The binder covers a largely acidic surface of a flavodoxin-like domain-containing protein from Idiomarinaceae, made up of a helix with an exposed phenylalanine, a neighbouring strand and a methionine-bearing loop. It is a 79-residue minibinder with two helices. All structures and binding effects described here are computed, not measured.

Target sequence: MSKPIEILVGTTAGNTEFLASELELYLQGQGLKTEFHDYPKWDDLNLKASFLFCIATHGAGEYAESIAELMEHIEQLQPDLTHMHYALVAIGDSSYDTYCSAGIAANKLLQSLGAVSLSPMLKIDMMTALEPEAIALEWLKHIRWP

Starting binder: SEEEELEERAAELLRELEHLRAEFKRVRREVYEGLRAGNIAGYEEAARRHAAVWEELRRVLRALREVQRELRRREARRR

Predicted complex (target, then binder):
Amino acid sequence: MSKPIEILVGTTAGNTEFLASELELYLQGQGLKTEFHDYPKWDDLNLKASFLFCIATHGAGEYAESIAELMEHIEQLQPDLTHMHYALVAIGDSSYDTYCSAGIAANKLLQSLGAVSLSPMLKIDMMTALEPEAIALEWLKHIRWP
Amino acid sequence: SEEEELEERAAELLRELEHLRAEFKRVRREVYEGLRAGNIAGYEEAARRHAAVWEELRRVLRALREVQRELRRREARRR
């Protein structure tokens, strides 16, 4: 009877999409229904689902190309997200001043629109994490999906 | 049956996925080792291999999702 989970990925470079695919396999193994969006578009989303955002920071703190259009559209549309439950993992590189800036900005935007966070945002540093997928899975195991 | 063929296909894809996931993580470690060491040639070679492994892995993941969708559609029609 659980809601499906829409998995939204902000990158096509591999690491974040791979991490998201590992999380998807885990969720499916728990009997949850998932829909995977490697280039999420607003009109394709099931807004009655729960959401898992996997967002890498690109360049000087920008959204990766695969999710930039979606996030800009949400910012312009200003939808009412008070019924949205979500979790967010931010991927970054601690050698940059903009470490996880895209994920932080997305989290702030979602909260400003009323979205309900299911867990504190996870930040993963690809420069120092030996097993980033294991870190993300441990975090995910503690999330109760509605 | 066609459902049995789809289930066999999913099993094949899962075995491929297991191999490619391990290879992806191994090559990724090489990328970051080269980057941390300042080994530009080693980093660039590992990055090319990492991208190639990712493209194959992504193809397998997409194929698995398609087979799983079809199996779900067939289950729904039986009701």

Each variant is built from and compared with the template, the best design so far. Residues belong to the binder unless marked as the target's.

Problem: What do F24Y and R28H do in the first helix?

Solution: They are predicted to improve binding and enter the template. Y24 still rests against target F18. H28 trades arginine's salt bridge to target E133 and contacts with target M126 and P132 for a hydrogen bond to the target L130 backbone. A compact polar ring may suit this loop, though either substitution could be responsible.

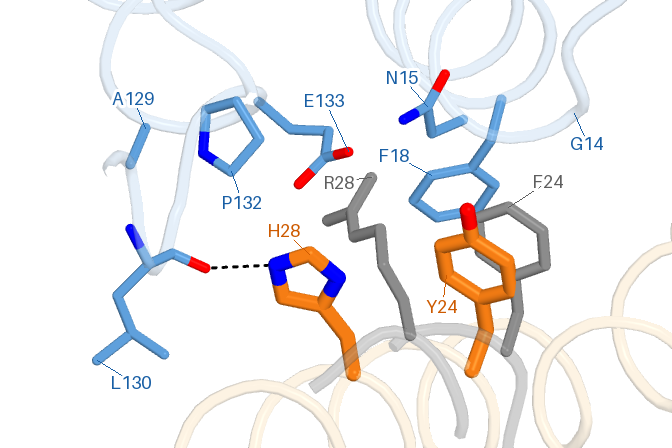
R28H and F24Y near target F18 and L130, with old side chains gray, new ones orange and target residues blue. Each close-up shows one of several predicted models, with close polar atoms joined by dashes; a bond that most other predictions lack is treated as absent in the text.

Problem: How does K25R fare with R65A, in the second helix?

Solution: The predicted loss is large. In the template, K25 touches target F18 and pairs with target E22, while R65 pairs with target E24 and lies against target F36. Alanine can form no salt bridge, but the variant cannot be placed reliably, leaving the cause uncertain.

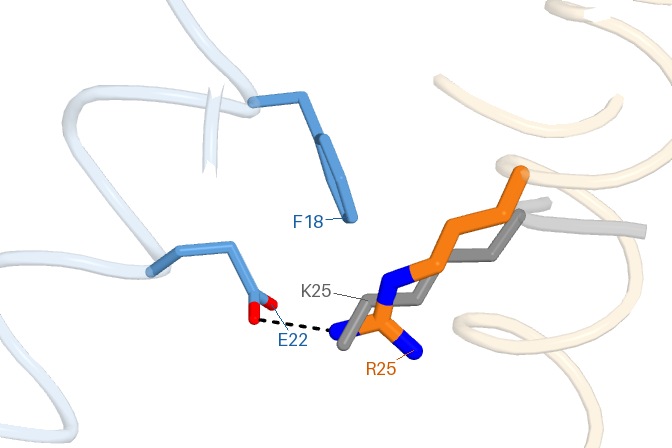
K25R beside target F18 and E22.

Problem: What follows from Y24F with R36A?

Solution: This variant underperforms in silico. Either ring at position 24 meets target F18, and position 36 has no stable contact before or after. Elsewhere, R58 loses its packing against target E17. The tyrosine hydroxyl may matter, although these contacts do not show why.

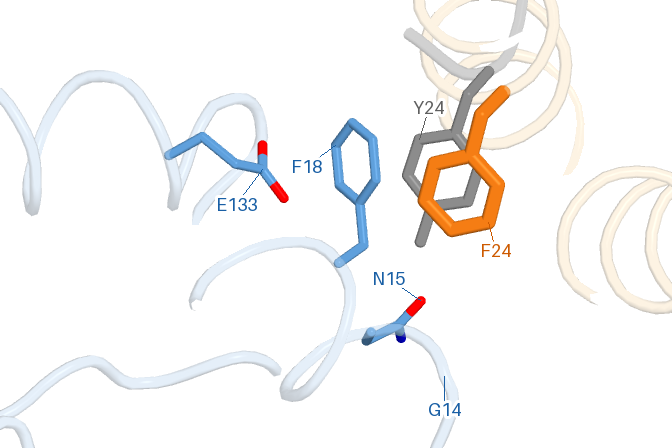
Y24F near target N15 and F18.

Problem: What happens with R21S and R65K?

Solution: Affinity is expected to fall sharply. S21 touches target F18 but gives up arginine's salt bridge to target E22 and contact with target L25. K65 stays against target F36 without bridging to target E24, and R58 also loses its salt bridges. Positive charge alone may be insufficient at position 65.

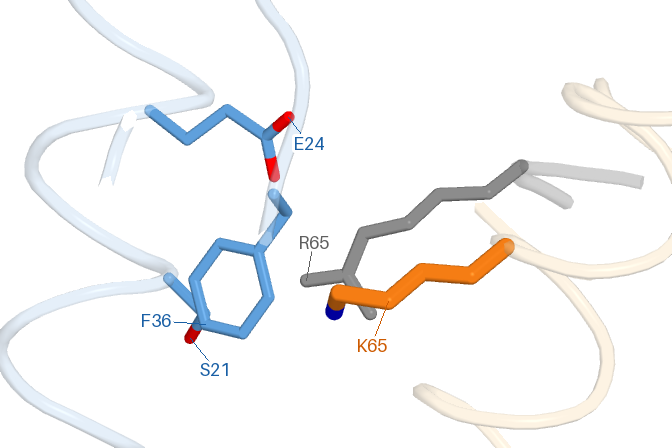
R65K beside target E24 and F36.

Problem: How do two threonines, R65T and Q68T, compare with the template?

Solution: They are predicted to impair binding greatly. Neither holds a target contact. Q68 only grazes target Q28, so losing R65's reach to target E24 and F36 seems the likelier cause.

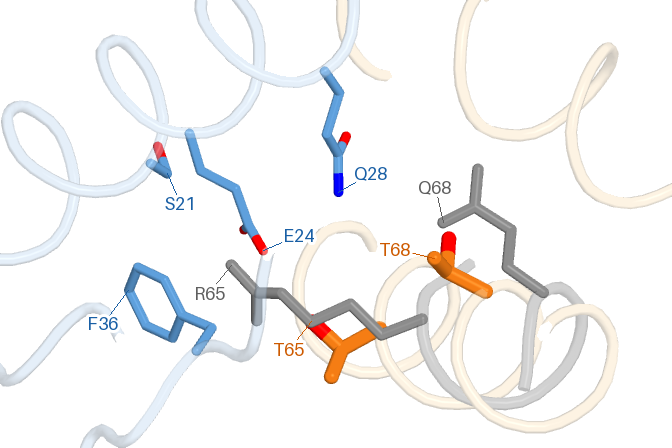
R65T and Q68T near target E24, Q28 and F36.

Problem: What comes of combining Y24A, R65Q and R69L?

Solution: A large predicted loss follows, with no dependable bound arrangement. The substitutions remove the ring against target F18 and the charges paired with target E24 and E35, any of which could contribute.

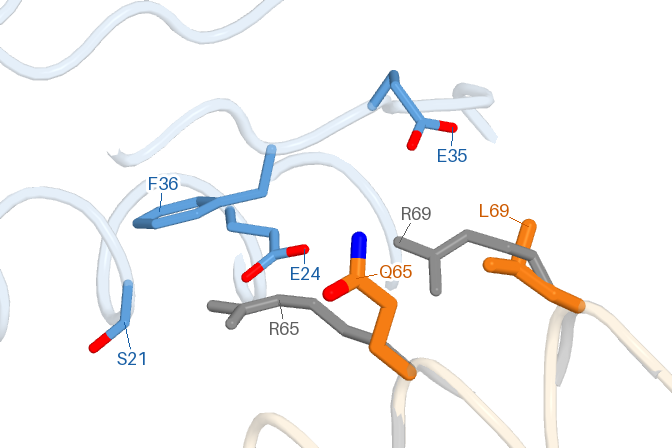
R65Q and R69L overlaid on the template's pose, near target E24, E35 and F36.

Problem: What is the effect of E7K with R69K?

Solution: Predicted binding is essentially unchanged, so the template stays. Position 7 engages the target in neither form, and K69 preserves the salt bridge to target E35.

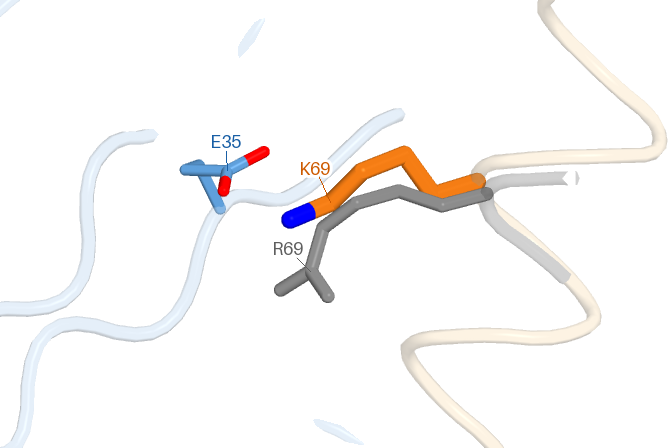
R69K beside target E35.

Problem: Where do Y32V and L64H lead?

Solution: The pair is expected to enhance affinity and is carried forward. Y32 touches only target L130, whereas the smaller valine nestles against target M127, T128 and L130, suggesting a closer fit. H64 brushes target L25 and Q28, where leucine has no lasting contact, and Y24 gains a hydrogen bond to the target N15 backbone. The two contributions cannot be separated.

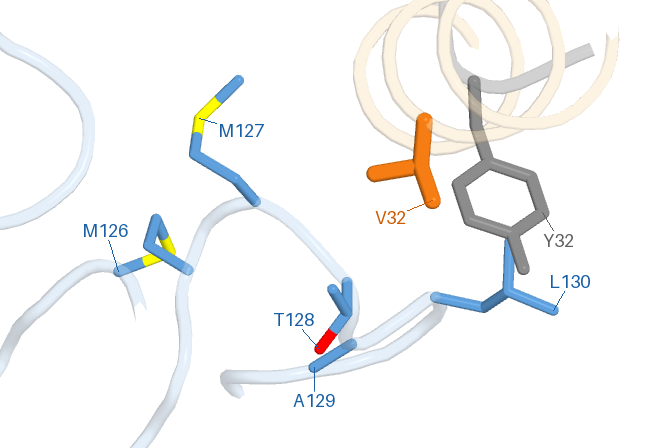
Y32V beside the target loop from M126 to L130.

Problem: How does the template respond to K25N and R65M?

Solution: The variant underperforms badly in silico and has no reliable docking position. Both replacements are neutral, so losing the salt bridges to target E22 and E24 is a plausible explanation.

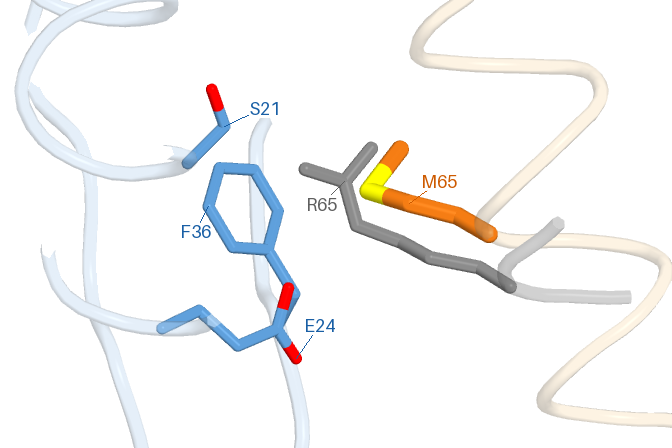
R65M near target S21, E24 and F36.

Problem: What do H50Q, Q68V and R72N do together?

Solution: They bring a predicted gain and join the template. N72 exchanges arginine's salt bridge to target E35 for packing and a hydrogen bond with target K33. E75 now pairs with that lysine, and R69 bonds to the target F36 backbone. Q50 loses a faint contact with target N15, while V68 gains one with target Q28. Removing a positive charge near target K33 may help, though no substitution is isolated.

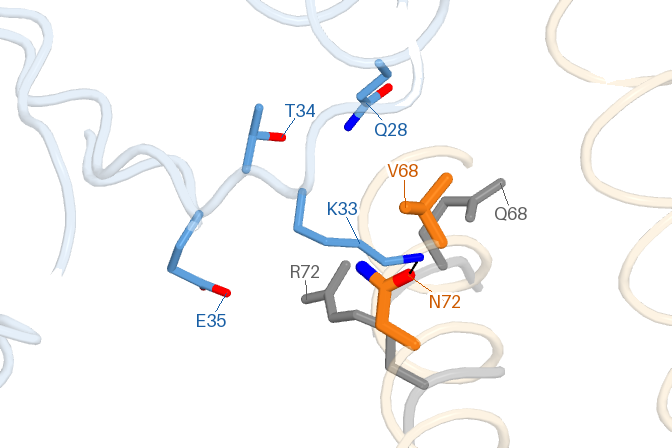
R72N and Q68V near target Q28, K33 and E35.

Problem: What about E33Q with R36F?

Solution: Expected affinity stays about level, and neither is kept. F36 loses arginine's hydrogen bond to the target T128 backbone and its contact with target L130, while R29 stops pairing with target E131. Q33 settles more closely against target L130, perhaps compensating.

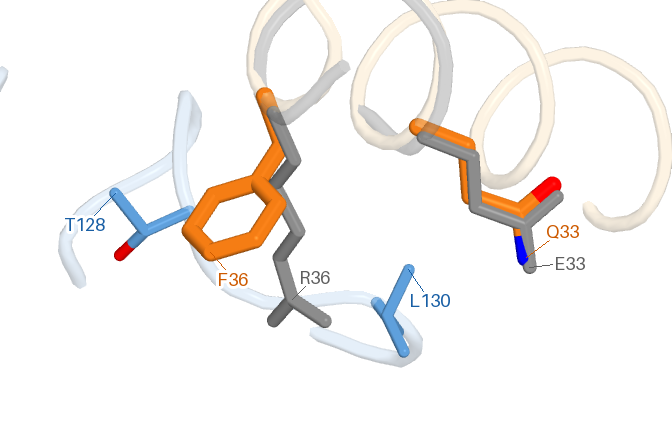
R36F and E33Q beside target T128 and L130.

Problem: How do R36A and R58K affect binding?

Solution: The variant roughly ties in silico and is set aside. A36 lets go of the target loop, and K58 only skims target E17 instead of forming a salt bridge. Both arginines appear dispensable here.

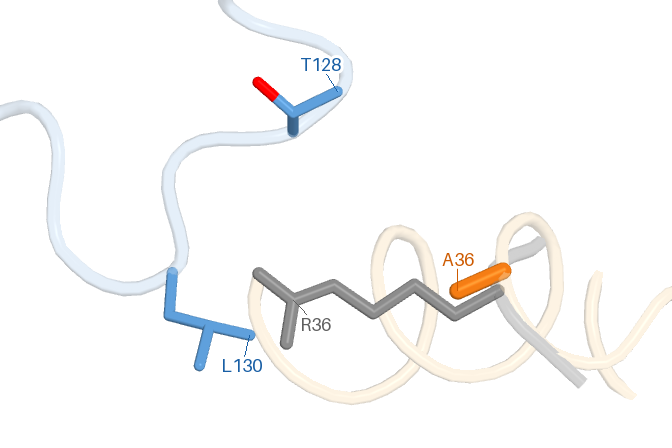
R36A near target T128 and L130.

Problem: What results from R58E with R69F?

Solution: Little change in binding is predicted, and the template stands. E58 replaces a salt bridge with negative charge near target E17 and D38, while F69 loses the bonds to target E35 and F36. The contacts do not explain this tolerance.

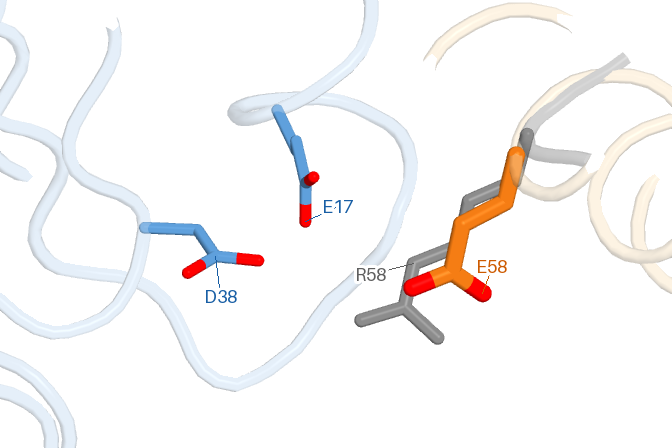
R58E beside target E17 and D38.

Problem: How do K25F and V32N perform?

Solution: They are expected to reduce affinity. F25 touches target F18, E22 and E133 but cannot keep lysine's salt bridge. Polar N32 retains only a glancing contact with target L130, and Y24 loses its backbone bond. Lost charge pairing and looser loop packing may both count.

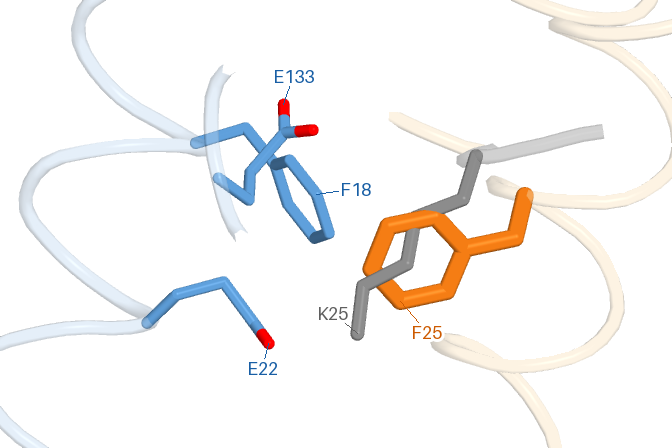
K25F among target F18, E22 and E133.

Problem: What does L57Y do alongside N72S?

Solution: Binding is predicted to suffer severely. Y57 keeps leucine's contact with target F18, adds target S21 and hydrogen-bonds to target E22, but R21 and K25 both leave target F18. S72 loses the hold on target K33. The larger ring may crowd its neighbours, though the serine could also be responsible.

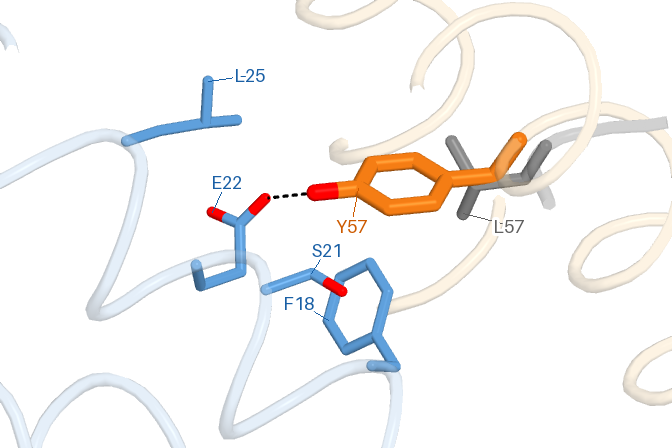
L57Y near target F18, S21 and E22.

Problem: What is the outcome of R21Y, Y24F and R36M?

Solution: Together they give a steep predicted loss. Y21 lies against target F18, E22 and L25 without arginine's salt bridge. F24 and M36 lose hydrogen bonds to the backbone of target N15 and T128, respectively. Ring packing apparently cannot replace this set of polar bonds.

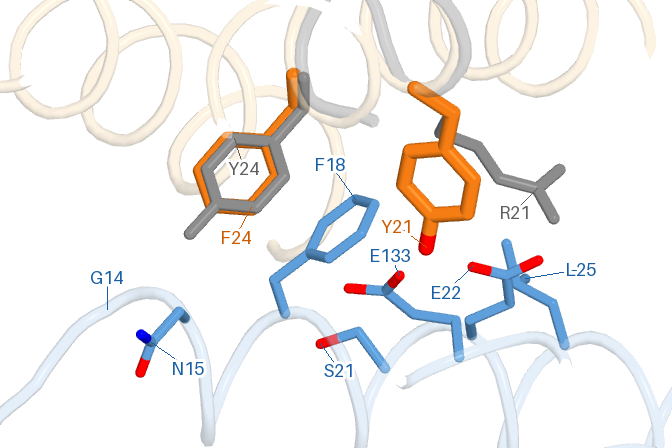
R21Y and Y24F near target N15, F18, E22 and L25.

Problem: What changes with H64V and R69N?

Solution: These are predicted to impair binding. V64 loses histidine's light contacts with target L25 and Q28, N69 no longer holds target E35 or F36, and E75 parts from target K33. Since the variant containing R69F is tolerated, the lost charge at position 69 is probably not the whole explanation.

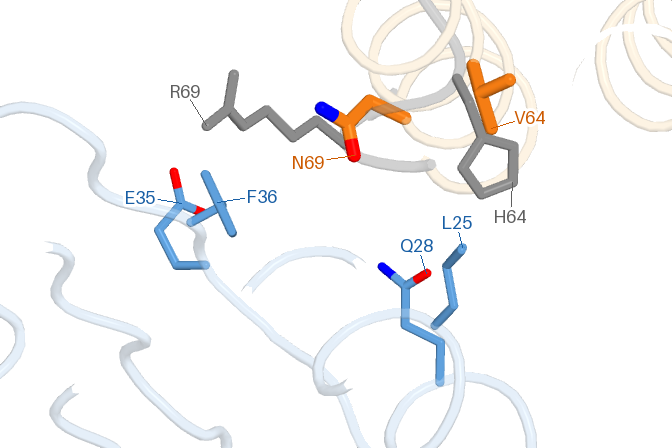
R69N and H64V near target L25, Q28, E35 and F36.

The best design carries F24Y, R28H, Y32V, H50Q, L64H, Q68V and R72N. It far outperforms the starting binder in silico, with a confidently modelled interface.

Final binder: SEEEELEERAAELLRELEHLRAEYKRVHREVVEGLRAGNIAGYEEAARRQAAVWEELRRVLRAHREVVRELNRREARRR

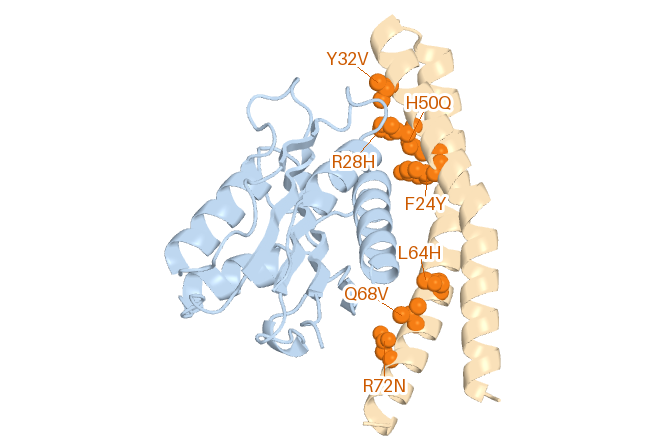
The final complex, with the target pale blue, the binder pale orange and side chains that differ from the start as orange spheres.

The predictions favor a binder that surrounds target F18 with R21, Y24, K25, W54 and L57, and meets the adjacent acids with long, positive side chains: R21 and K25 for target E22, and R65 for target E24. Every variant replacing R65 shows a large predicted loss, although each also carries another substitution.

At the edges, they favor tyrosine at position 24 for the target N15 backbone, compact H28 and hydrophobic V32 against the target loop, and neutral, polar N72 with acidic E75 beside target K33. Positions 36, 58 and 69 appear more forgiving despite their modelled polar bonds. The combined substitutions argue against replacing R65, neutralizing position 21 or 25, removing the Y24 hydroxyl, putting asparagine at position 32 or enlarging L57.